# A minibinder against a type 11 methyltransferase, mutation by mutation

The target was a type 11 methyltransferase, or possibly one domain of it: MMKALLLRMFGRPQGALGRLGGHIMARTNAELGVWTSGVLELAPTDRVLEIGFGPGVIVAHMSKLVPAGRVSGIDASPVMVEQARVRNSAAIRSGRVELKQGVAASLPFDDGAFDKVLAINSMQVWPDAMAGLREIRRVMKPGARIALGFTPYSGRSKAGLSETLAAAAFTDARTVDHAAKGFCVLATKPQDG

The starting design was a 63-residue minibinder: SEEEAREIKDKVLDAGENGSPAQQAFYDALMEYAKEFAAERNGGSDAPPTDEDLLEFIKDVLS

Co-folded model of the target and the binder:
């Protein structure tokens, strides 16, 4: 993802430009993720899931916001899983963080496990977005909230996102803009579903 | 690599003026972070970063 974006922006990235690019984009992703977790309004007892947690920066942030709760995460990259586990090692030892390798379309969690779900720059890389959304809905409690965040680097527009969430049986889908870092789409699992 | 940092600065500034939406977003982020970097060193300011501020930030990231 990061290499491909740099290729598009600057041609074949050379050493130092690649390192700068990686730093800037990683920082923007983390800032959007922190902001998006605020939009979700985490309660101290929440069970929270992050899909595509990368290096685990947002996991670490959210684990501080839910001291009586729990943060779980899924990422397809074994390199990212290892990096995120190192970053979150104390919280993992205490049982407050759980990080697994996996994909959105096959979540290793029970039905109705989570109060909140967050994914940053993630849905556009799932092979089957609807299968992923259905699995996410399955593991959410009735009335739970999901937020899907997108930075400007994602190339993702707002167009069709609310409709996509509605097609996956979420309600009240709406976009929330960040002034400079992108946007998120917020939605709810129905109380009856 | 002072010379490397200057070359990168010029490339990114050009992207900010003449670039795609992704290049514009990258430029905007760089300017914001350089401003924050300069403010931490100089006691807080809303002024845009100077060329020297940009250079110092880029050098710090690459160090």
């Amino acid at each position: 993802m990061m290499k491909a974006l740099l290729l598009r922006m600057f041609g074949r990235p050379q050493g130092a430009l690649g390192r700068l690019g990686g730093h800037i984009m990683a920082r923007t992703n983390a800032e959007l993720g922190v902001w998006t977790s605020g939009v979700l309004e985490l309660a101290p007892t929440d069970r929270v899931l992050e899909i595509g947690f990368g290096p685990g920066v947002i996991v670490a942030h959210m684990s501080k916001l839910v001291p009586a709760g729990r943060v779980s995460g899924i990422d397809a990259s074994p390199v990212m899983v290892e990096q995120a586990r190192v970053r979150n090692s104390a919280a993992i030892r205490s049982g407050r963080v759980e990080l697994k390798q996996g994909v959105a379309a096959s979540l290793p969690f029970d039905d109705g496990a989570f109060d909140k779900v967050l994914a940053i720059n993630s849905m556009q890389v799932w092979p089957d977005a609807m299968a992923g959304l259905r699995e996410i809905r399955r593991v959410m409690k009735p009335g739970a909230r999901i937020a899907l965040g997108f930075t400007p680097y994602s190339g993702r527009s707002k167009a069709g996102l609310s409709e996509t969430l509605a097609a996956a049986a979420f309600t009240d889908a709406r976009t929330v803009d960040h002034a400079a870092k992108g946007f998120c789409v917020l939605a709810t699992k129905p109380q009856d579903g | 690599s002072e010379e490397e940092a200057r070359e990168i600065k010029d490339k990114v500034l050009d992207a900010g003026e003449n670039g795609s939406p992704a290049q514009q977003a990258f430029y905007d982020a760089l300017m914001e972070y350089a401003k924050e970097f300069a403010a931490e060193r100089n006691g807080g300011s809303d002024a845009p970063p100077t060329d020297e501020d940009l250079l110092e930030f880029i050098k710090d990231v690459l160090s």

The site on the target was mostly helical. Met9, Phe10, Ala16, Leu17, Leu20 and Ile24 formed a hydrophobic surface, accompanied by the more polar Arg19, His23, Arg27, Thr28 and Glu31. Pro152, Tyr153 and the loop residue Lys181 also contributed. The binder met this site with three helices, the second making most of the contacts.

All structures and binding effects here came from computation, not experiment. Each round mutated the best binder so far, called the baseline, and was judged against it.

## Round 1: I8T/A29D

Binder Ile8, on helix 1, rested against target Ala16 and Leu17, while binder Ala29, on helix 2, only grazed target Ile24, Thr28 and Tyr153. Swapping in I8T/A29D was predicted to make a stronger binder, and the variant became the baseline.

Thr8 kept the old contacts and added target Leu20. Asp29 hydrogen-bonded to target Thr28 and Tyr153 and formed a salt bridge with Lys181, while binder Glu4 paired with target Arg19. The aspartate's polar network seemed the likeliest explanation, although neither mutation was tested alone.

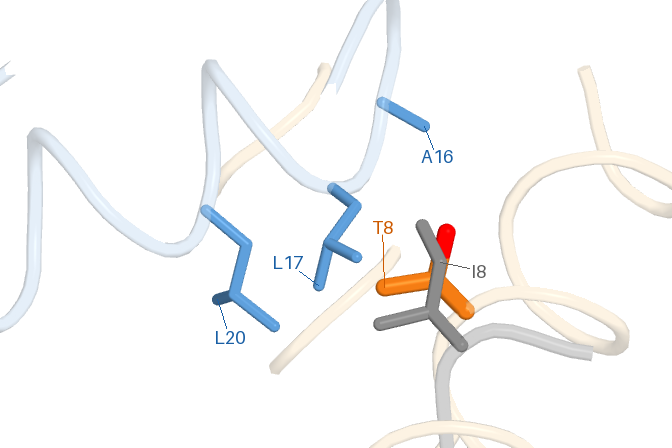
I8T beside target Ala16, Leu17 and Leu20, with the old side chain in gray, the new one in orange and target residues in blue. Dashes in these pictures mark polar contacts in a single prediction; the description keeps to bonds found in a majority of the models.

## Round 2: A22E/A25L

On helix 2, binder Ala22 touched target Met9, and binder Ala25 lay against target Pro152 and Tyr153. The modelled interaction with the A22E/A25L variant suffered badly, and the baseline stood.

The variant could not be placed reliably, leaving no new contacts to interpret. A charge beside the target's methionine may have been unfavorable, or leucine may have been too large for the space alanine had occupied.

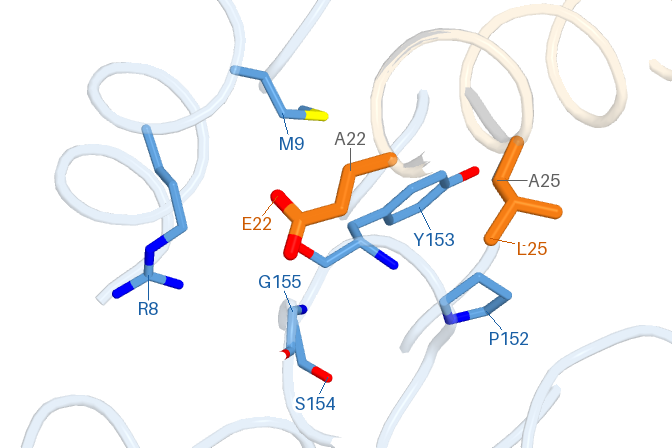
A22E/A25L laid onto the baseline's pose, near target Met9, Pro152 and Tyr153.

## Round 3: Q23M/F26L

Binder Gln23 touched target Met9 and Phe10 and hydrogen-bonded to the Met9 backbone. Binder Phe26 sat among target Met9, Phe10, Gly21, Ile24, Met25 and Tyr153. The Q23M/F26L variant roughly kept its predicted affinity and was not adopted.

Met23 retained the packing without the hydrogen bond, and Leu26 reached all the same target residues except Met25. Both replacements were hydrophobic, which probably let them cover this patch adequately.

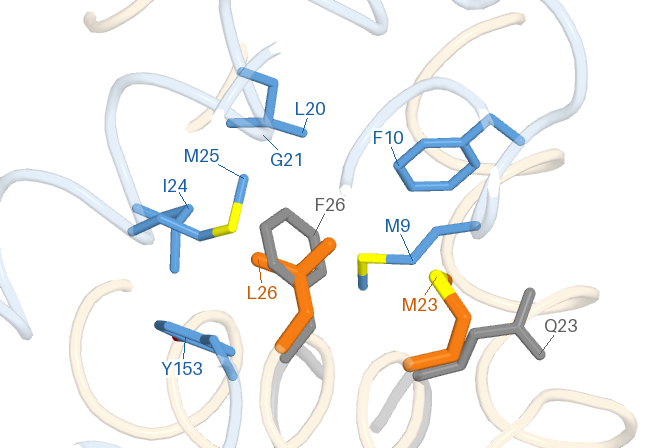
Q23M/F26L among target Met9, Phe10, Gly21, Ile24 and Tyr153.

## Round 4: A22P

Proline replaced binder Ala22, next to target Met9. Predicted binding under A22P was preserved, and the baseline stayed.

Pro22 still touched that methionine. Proline often disrupts helices but is tolerated near their beginnings, which may have applied this early in helix 2.

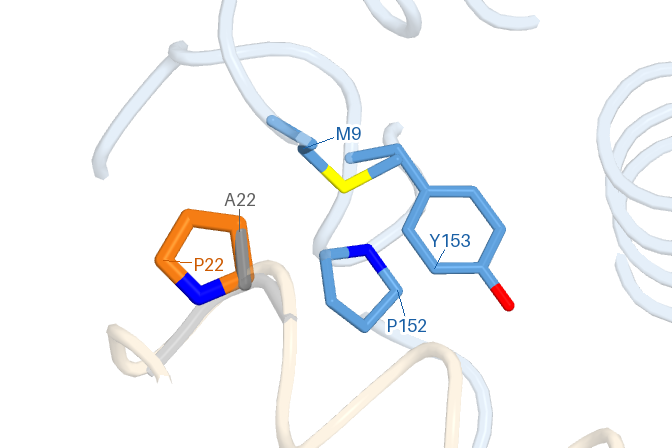
A22P with target Met9, Pro152 and Tyr153.

## Round 5: V61F

Binder Val61, on helix 3, leaned on target Leu20 and His23. Swapping in V61F was predicted to leave a weaker binder, so valine remained.

Phe61 kept both contacts and reached target Arg19, but binder Thr8 lost touch with target Ala16 and Leu20. The bulky ring may have disturbed neighboring packing by more than its extra reach was worth.

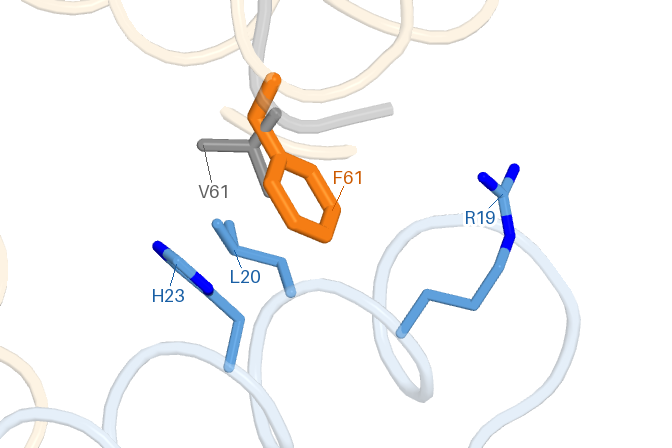
V61F with target Arg19, Leu20 and His23.

## Round 6: Q23I

Isoleucine replaced binder Gln23, which contacted target Phe10 and hydrogen-bonded to the backbone of Met9. The computed interaction with the Q23I variant was essentially unaffected, and glutamine was retained.

Ile23 touched only target Met9 and had no polar group for the hydrogen bond. That bond apparently added little, perhaps because water could satisfy the backbone equally well.

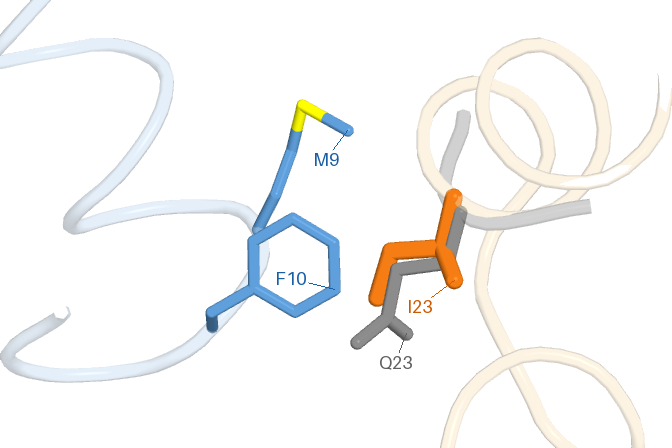
Q23I beside target Met9 and Phe10.

## Round 7: F26V

Valine replaced binder Phe26, whose ring spanned target Met9, Phe10, Gly21, Ile24, Met25 and Tyr153. The F26V variant kept about the same predicted affinity and was not carried forward.

Val26 lost target Met9 and Gly21 but held the rest, and binder Lys11 picked up target Leu17. In this baseline, the remaining hydrophobic contacts seemed sufficient.

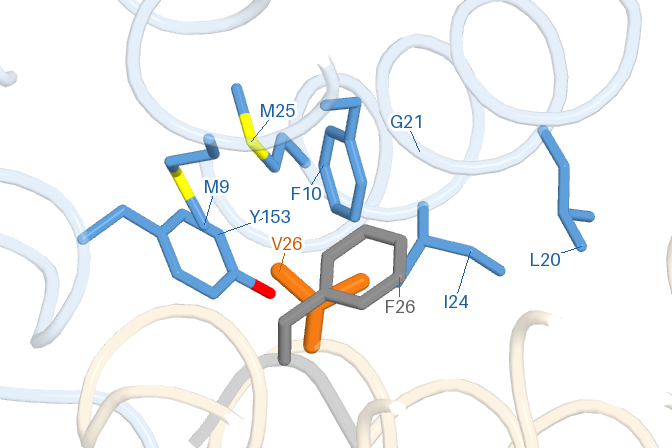
F26V among target Met9, Phe10, Gly21, Ile24, Met25 and Tyr153.

## Round 8: A22I

Isoleucine replaced binder Ala22, whose methyl group reached only target Met9. Predicted binding under A22I was improved, and the mutation joined I8T/A29D in the baseline.

Ile22 touched target Leu5 and Tyr153 as well as Met9. A branched hydrophobic side chain probably covered this nonpolar area better than alanine had. Elsewhere, binder Leu30 drew away from target Leu20 and Ile24.

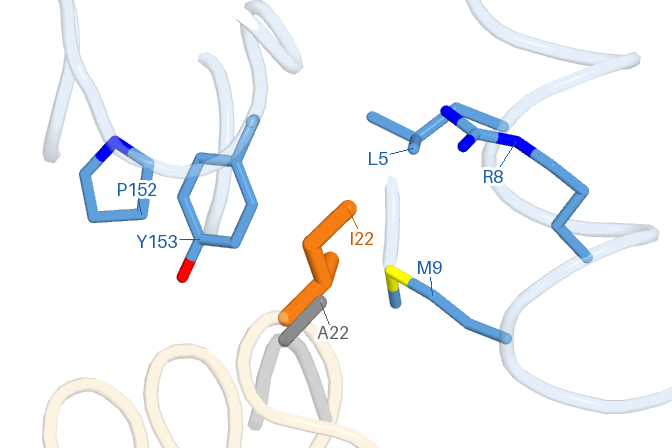
A22I with target Leu5, Met9 and Tyr153.

## Round 9: T8W/L62E

Binder Thr8 lay against target Leu17 and Leu20. Binder Leu62, on helix 3, touched target Ala16 and Arg19 and hydrogen-bonded to the arginine through its own backbone. The modelled interaction with the T8W/L62E variant suffered, and both mutations were dropped.

Trp8 found no new partners despite its size. Glu62 kept only target Ala16 and formed no salt bridge with Arg19, which also lost its pairing with binder Glu4. Crowding by tryptophan or the loss of leucine's packing could have been responsible.

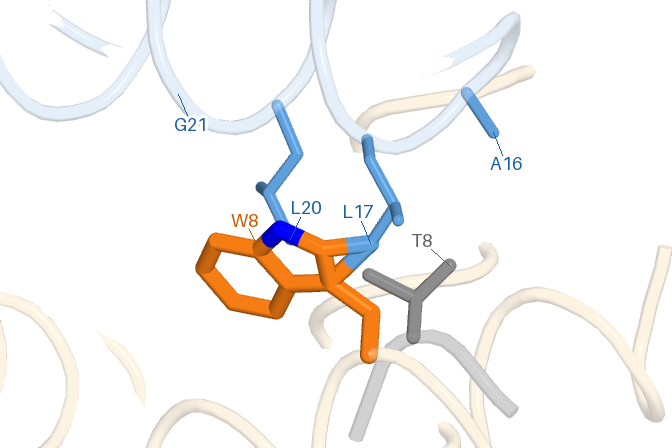
T8W with target Ala16, Leu17, Leu20 and Gly21.

## Round 10: Q23E/Y33E

Binder Gln23 hydrogen-bonded to the target's Met9 backbone. Binder Tyr33, further along helix 2, contacted target Ile24, Arg27 and Glu31 and hydrogen-bonded to Thr28 and Lys181. The Q23E/Y33E variant lost predicted affinity and was set aside.

Glu23 still touched target Met9, without the hydrogen bond. Glu33 formed a salt bridge with target Arg27 and a hydrogen bond with His23, but gave up tyrosine's other partners. Because position 23 had tolerated other changes, losing the tyrosine was the likelier cause, though a charge at 23 may also have hurt.

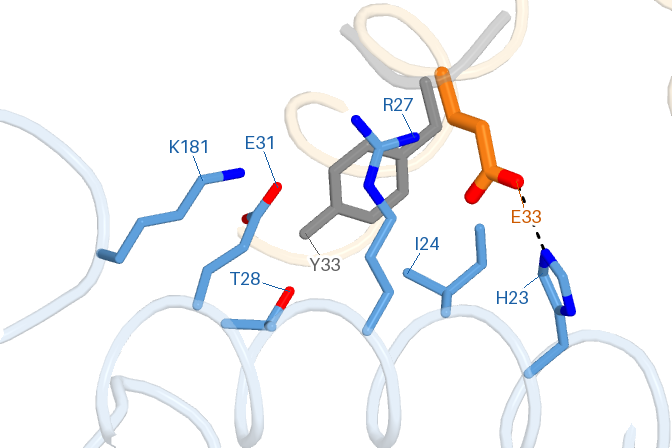
Y33E among target His23, Ile24, Arg27, Thr28, Glu31 and Lys181.

## Round 11: Q23M

Methionine replaced binder Gln23 beside target Met9, this time as a single mutation. Swapping in Q23M was predicted to leave an about equally good binder, and the baseline was unchanged.

Met23 stayed against target Met9, trading the backbone hydrogen bond for contact with Phe10. The two interactions may have been of similar, modest value.

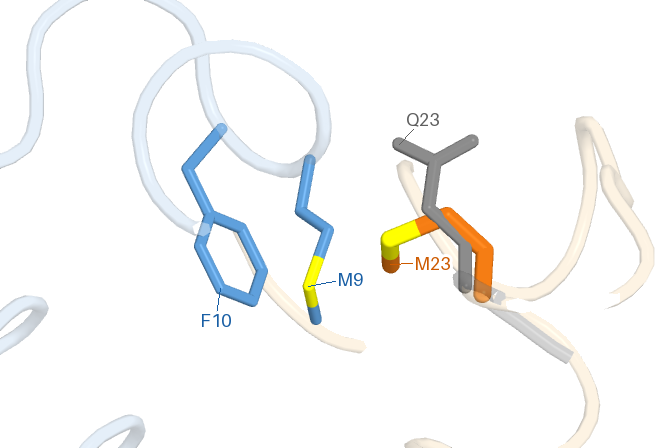
Q23M beside target Met9 and Phe10.

## Round 12: I22V

Valine shortened binder Ile22, which touched target Leu5, Met9 and Tyr153. Computed binding under I22V was preserved, and isoleucine stayed.

Val22 contacted only target Met9. This suggested that isoleucine's longer reach was dispensable, and that branched hydrophobic bulk beside the methionine mattered more.

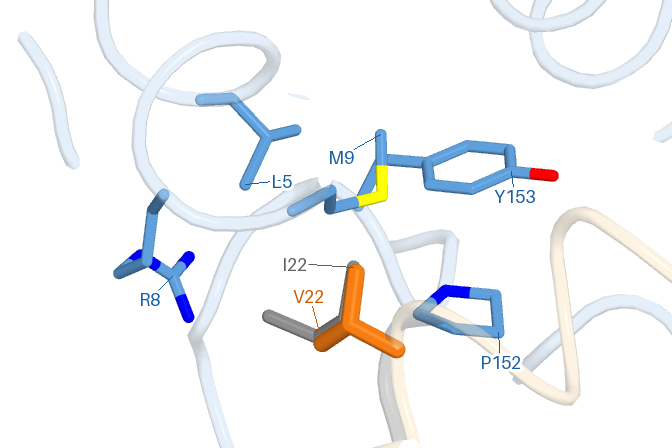
I22V with target Leu5, Met9 and Tyr153.

## Round 13: E32D

Binder Glu32, on helix 2, formed a salt bridge with target Lys181 but lay near the target's negatively charged Glu31. The predicted interaction with the E32D variant was essentially unaffected, so the baseline held.

The shorter Asp32 kept the salt bridge and avoided the like charge. Either the repulsion had been mild, or its relief was offset by binder Ile22 losing target Tyr153.

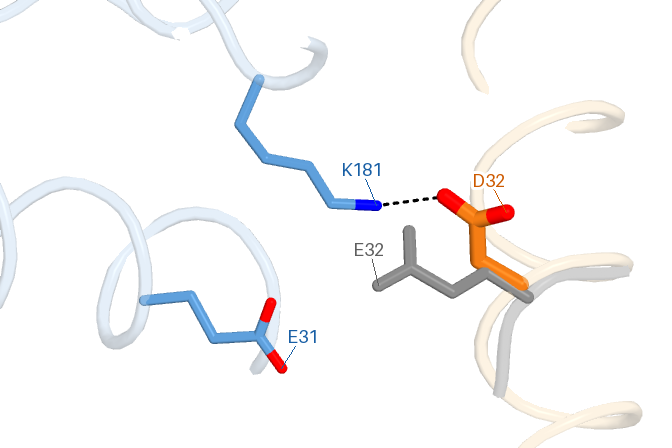
E32D with target Glu31 and Lys181.

## Round 14: F26V

Valine again replaced binder Phe26, which in the baseline carrying Ile22 contacted target Met9, Phe10, Leu20, Gly21, Ile24 and Tyr153. The F26V variant lost predicted affinity, and phenylalanine was kept.

Val26 gained target Met25 but lost Phe10, Leu20 and Gly21, and binder Ala15 also parted from target Phe10. In round 7 the same mutation had retained contact with Phe10, so uncovering that residue may explain the difference. Tolerance in one background did not carry over to another.

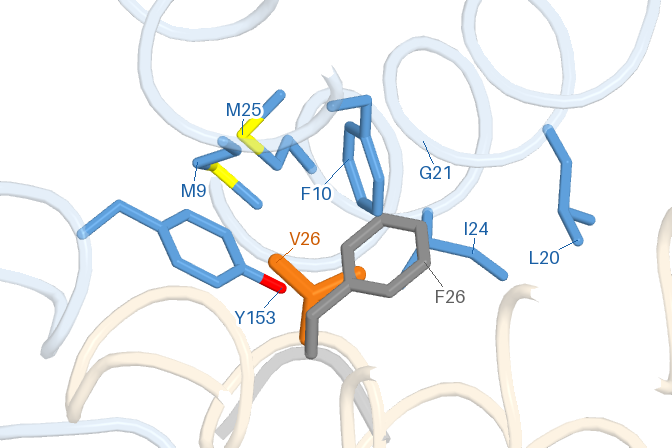
F26V among target Met9, Phe10, Leu20, Gly21, Ile24 and Tyr153.

## Round 15: L30A

Binder Leu30, on helix 2, by now only brushed target Leu20 and Ile24. Swapping in L30A was predicted to give a stronger binder, which became the baseline.

Ala30 made only marginal contact with target Ile24, and binder Glu4 lost its contacts with target Ala16 and Arg19. These changes did not explain the gain. Conceivably the small, helix-favoring alanine let its neighbors settle more comfortably.

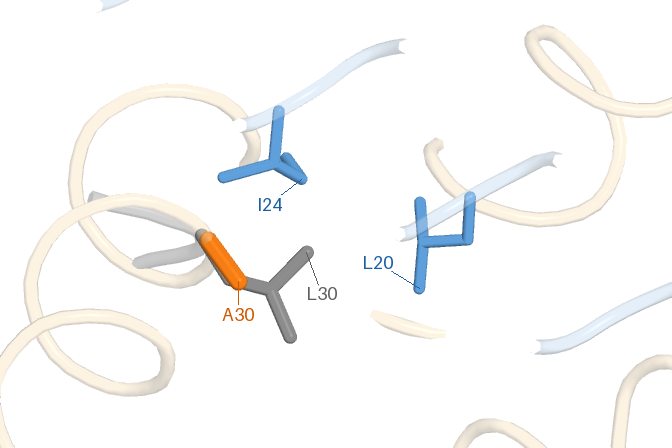
L30A near target Leu20 and Ile24.

## Round 16: K11A/F57Y

Binder Lys11, on helix 1, touched target Leu17, and binder Phe57, on helix 3, touched target Ile24. Predicted binding under K11A/F57Y was preserved, and neither mutation was adopted.

Ala11 and Tyr57 maintained those contacts, and the tyrosine added a hydrogen bond to target His23. That bond may have merely repaid the cost of displacing water, or the two mutations may have offset each other.

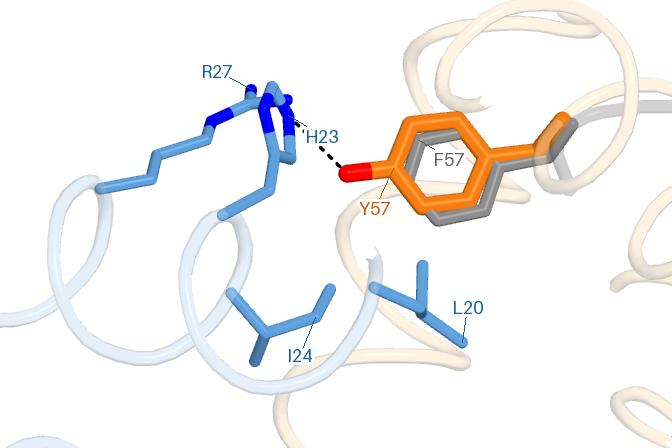
F57Y with target Leu20, His23, Ile24 and Arg27.

## The resulting design

The best design overall came from round 15 and carried I8T/A22I/A29D/L30A. It was predicted to bind far better than the starting design, and its interface was modelled with confidence.

Its sequence was: SEEEARETKDKVLDAGENGSPIQQAFYDDAMEYAKEFAAERNGGSDAPPTDEDLLEFIKDVLS

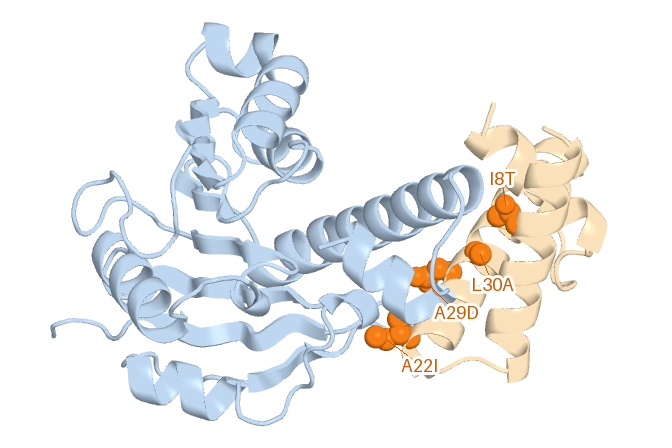
The final complex, with the target in pale blue, the binder in pale orange and the side chains changed by I8T/A22I/A29D/L30A as orange spheres.

## What this target wants from a binder

The predictions favored an interface carried by binder helix 2, with hydrophobic residues early in the helix and polar ones later. Isoleucine or valine suited binder position 22, beside target Met9. Phenylalanine was the safest choice at binder position 26, over target Phe10 and Ile24, since valine sufficed in only one background. Binder position 23 accepted glutamine, methionine or isoleucine, and position 30 did better with alanine than leucine.

Facing target Thr28 and Lys181, the favored designs offered aspartate at position 29 and tyrosine at 33, with either acidic residue at 32. On the flanking helices they kept Thr8, Val61 and Leu62 against the target surface around Leu20. The evidence for binder positions 8, 25, 29, 33 and 62 came only from paired mutations.

The predictions argued against phenylalanine at binder position 61, against T8W/L62E and Q23E/Y33E, and most strongly against A22E/A25L. Each of those pairs put glutamate where a nonpolar or aromatic side chain had met the target. Charge appeared most useful where it found polar partners without sacrificing existing packing.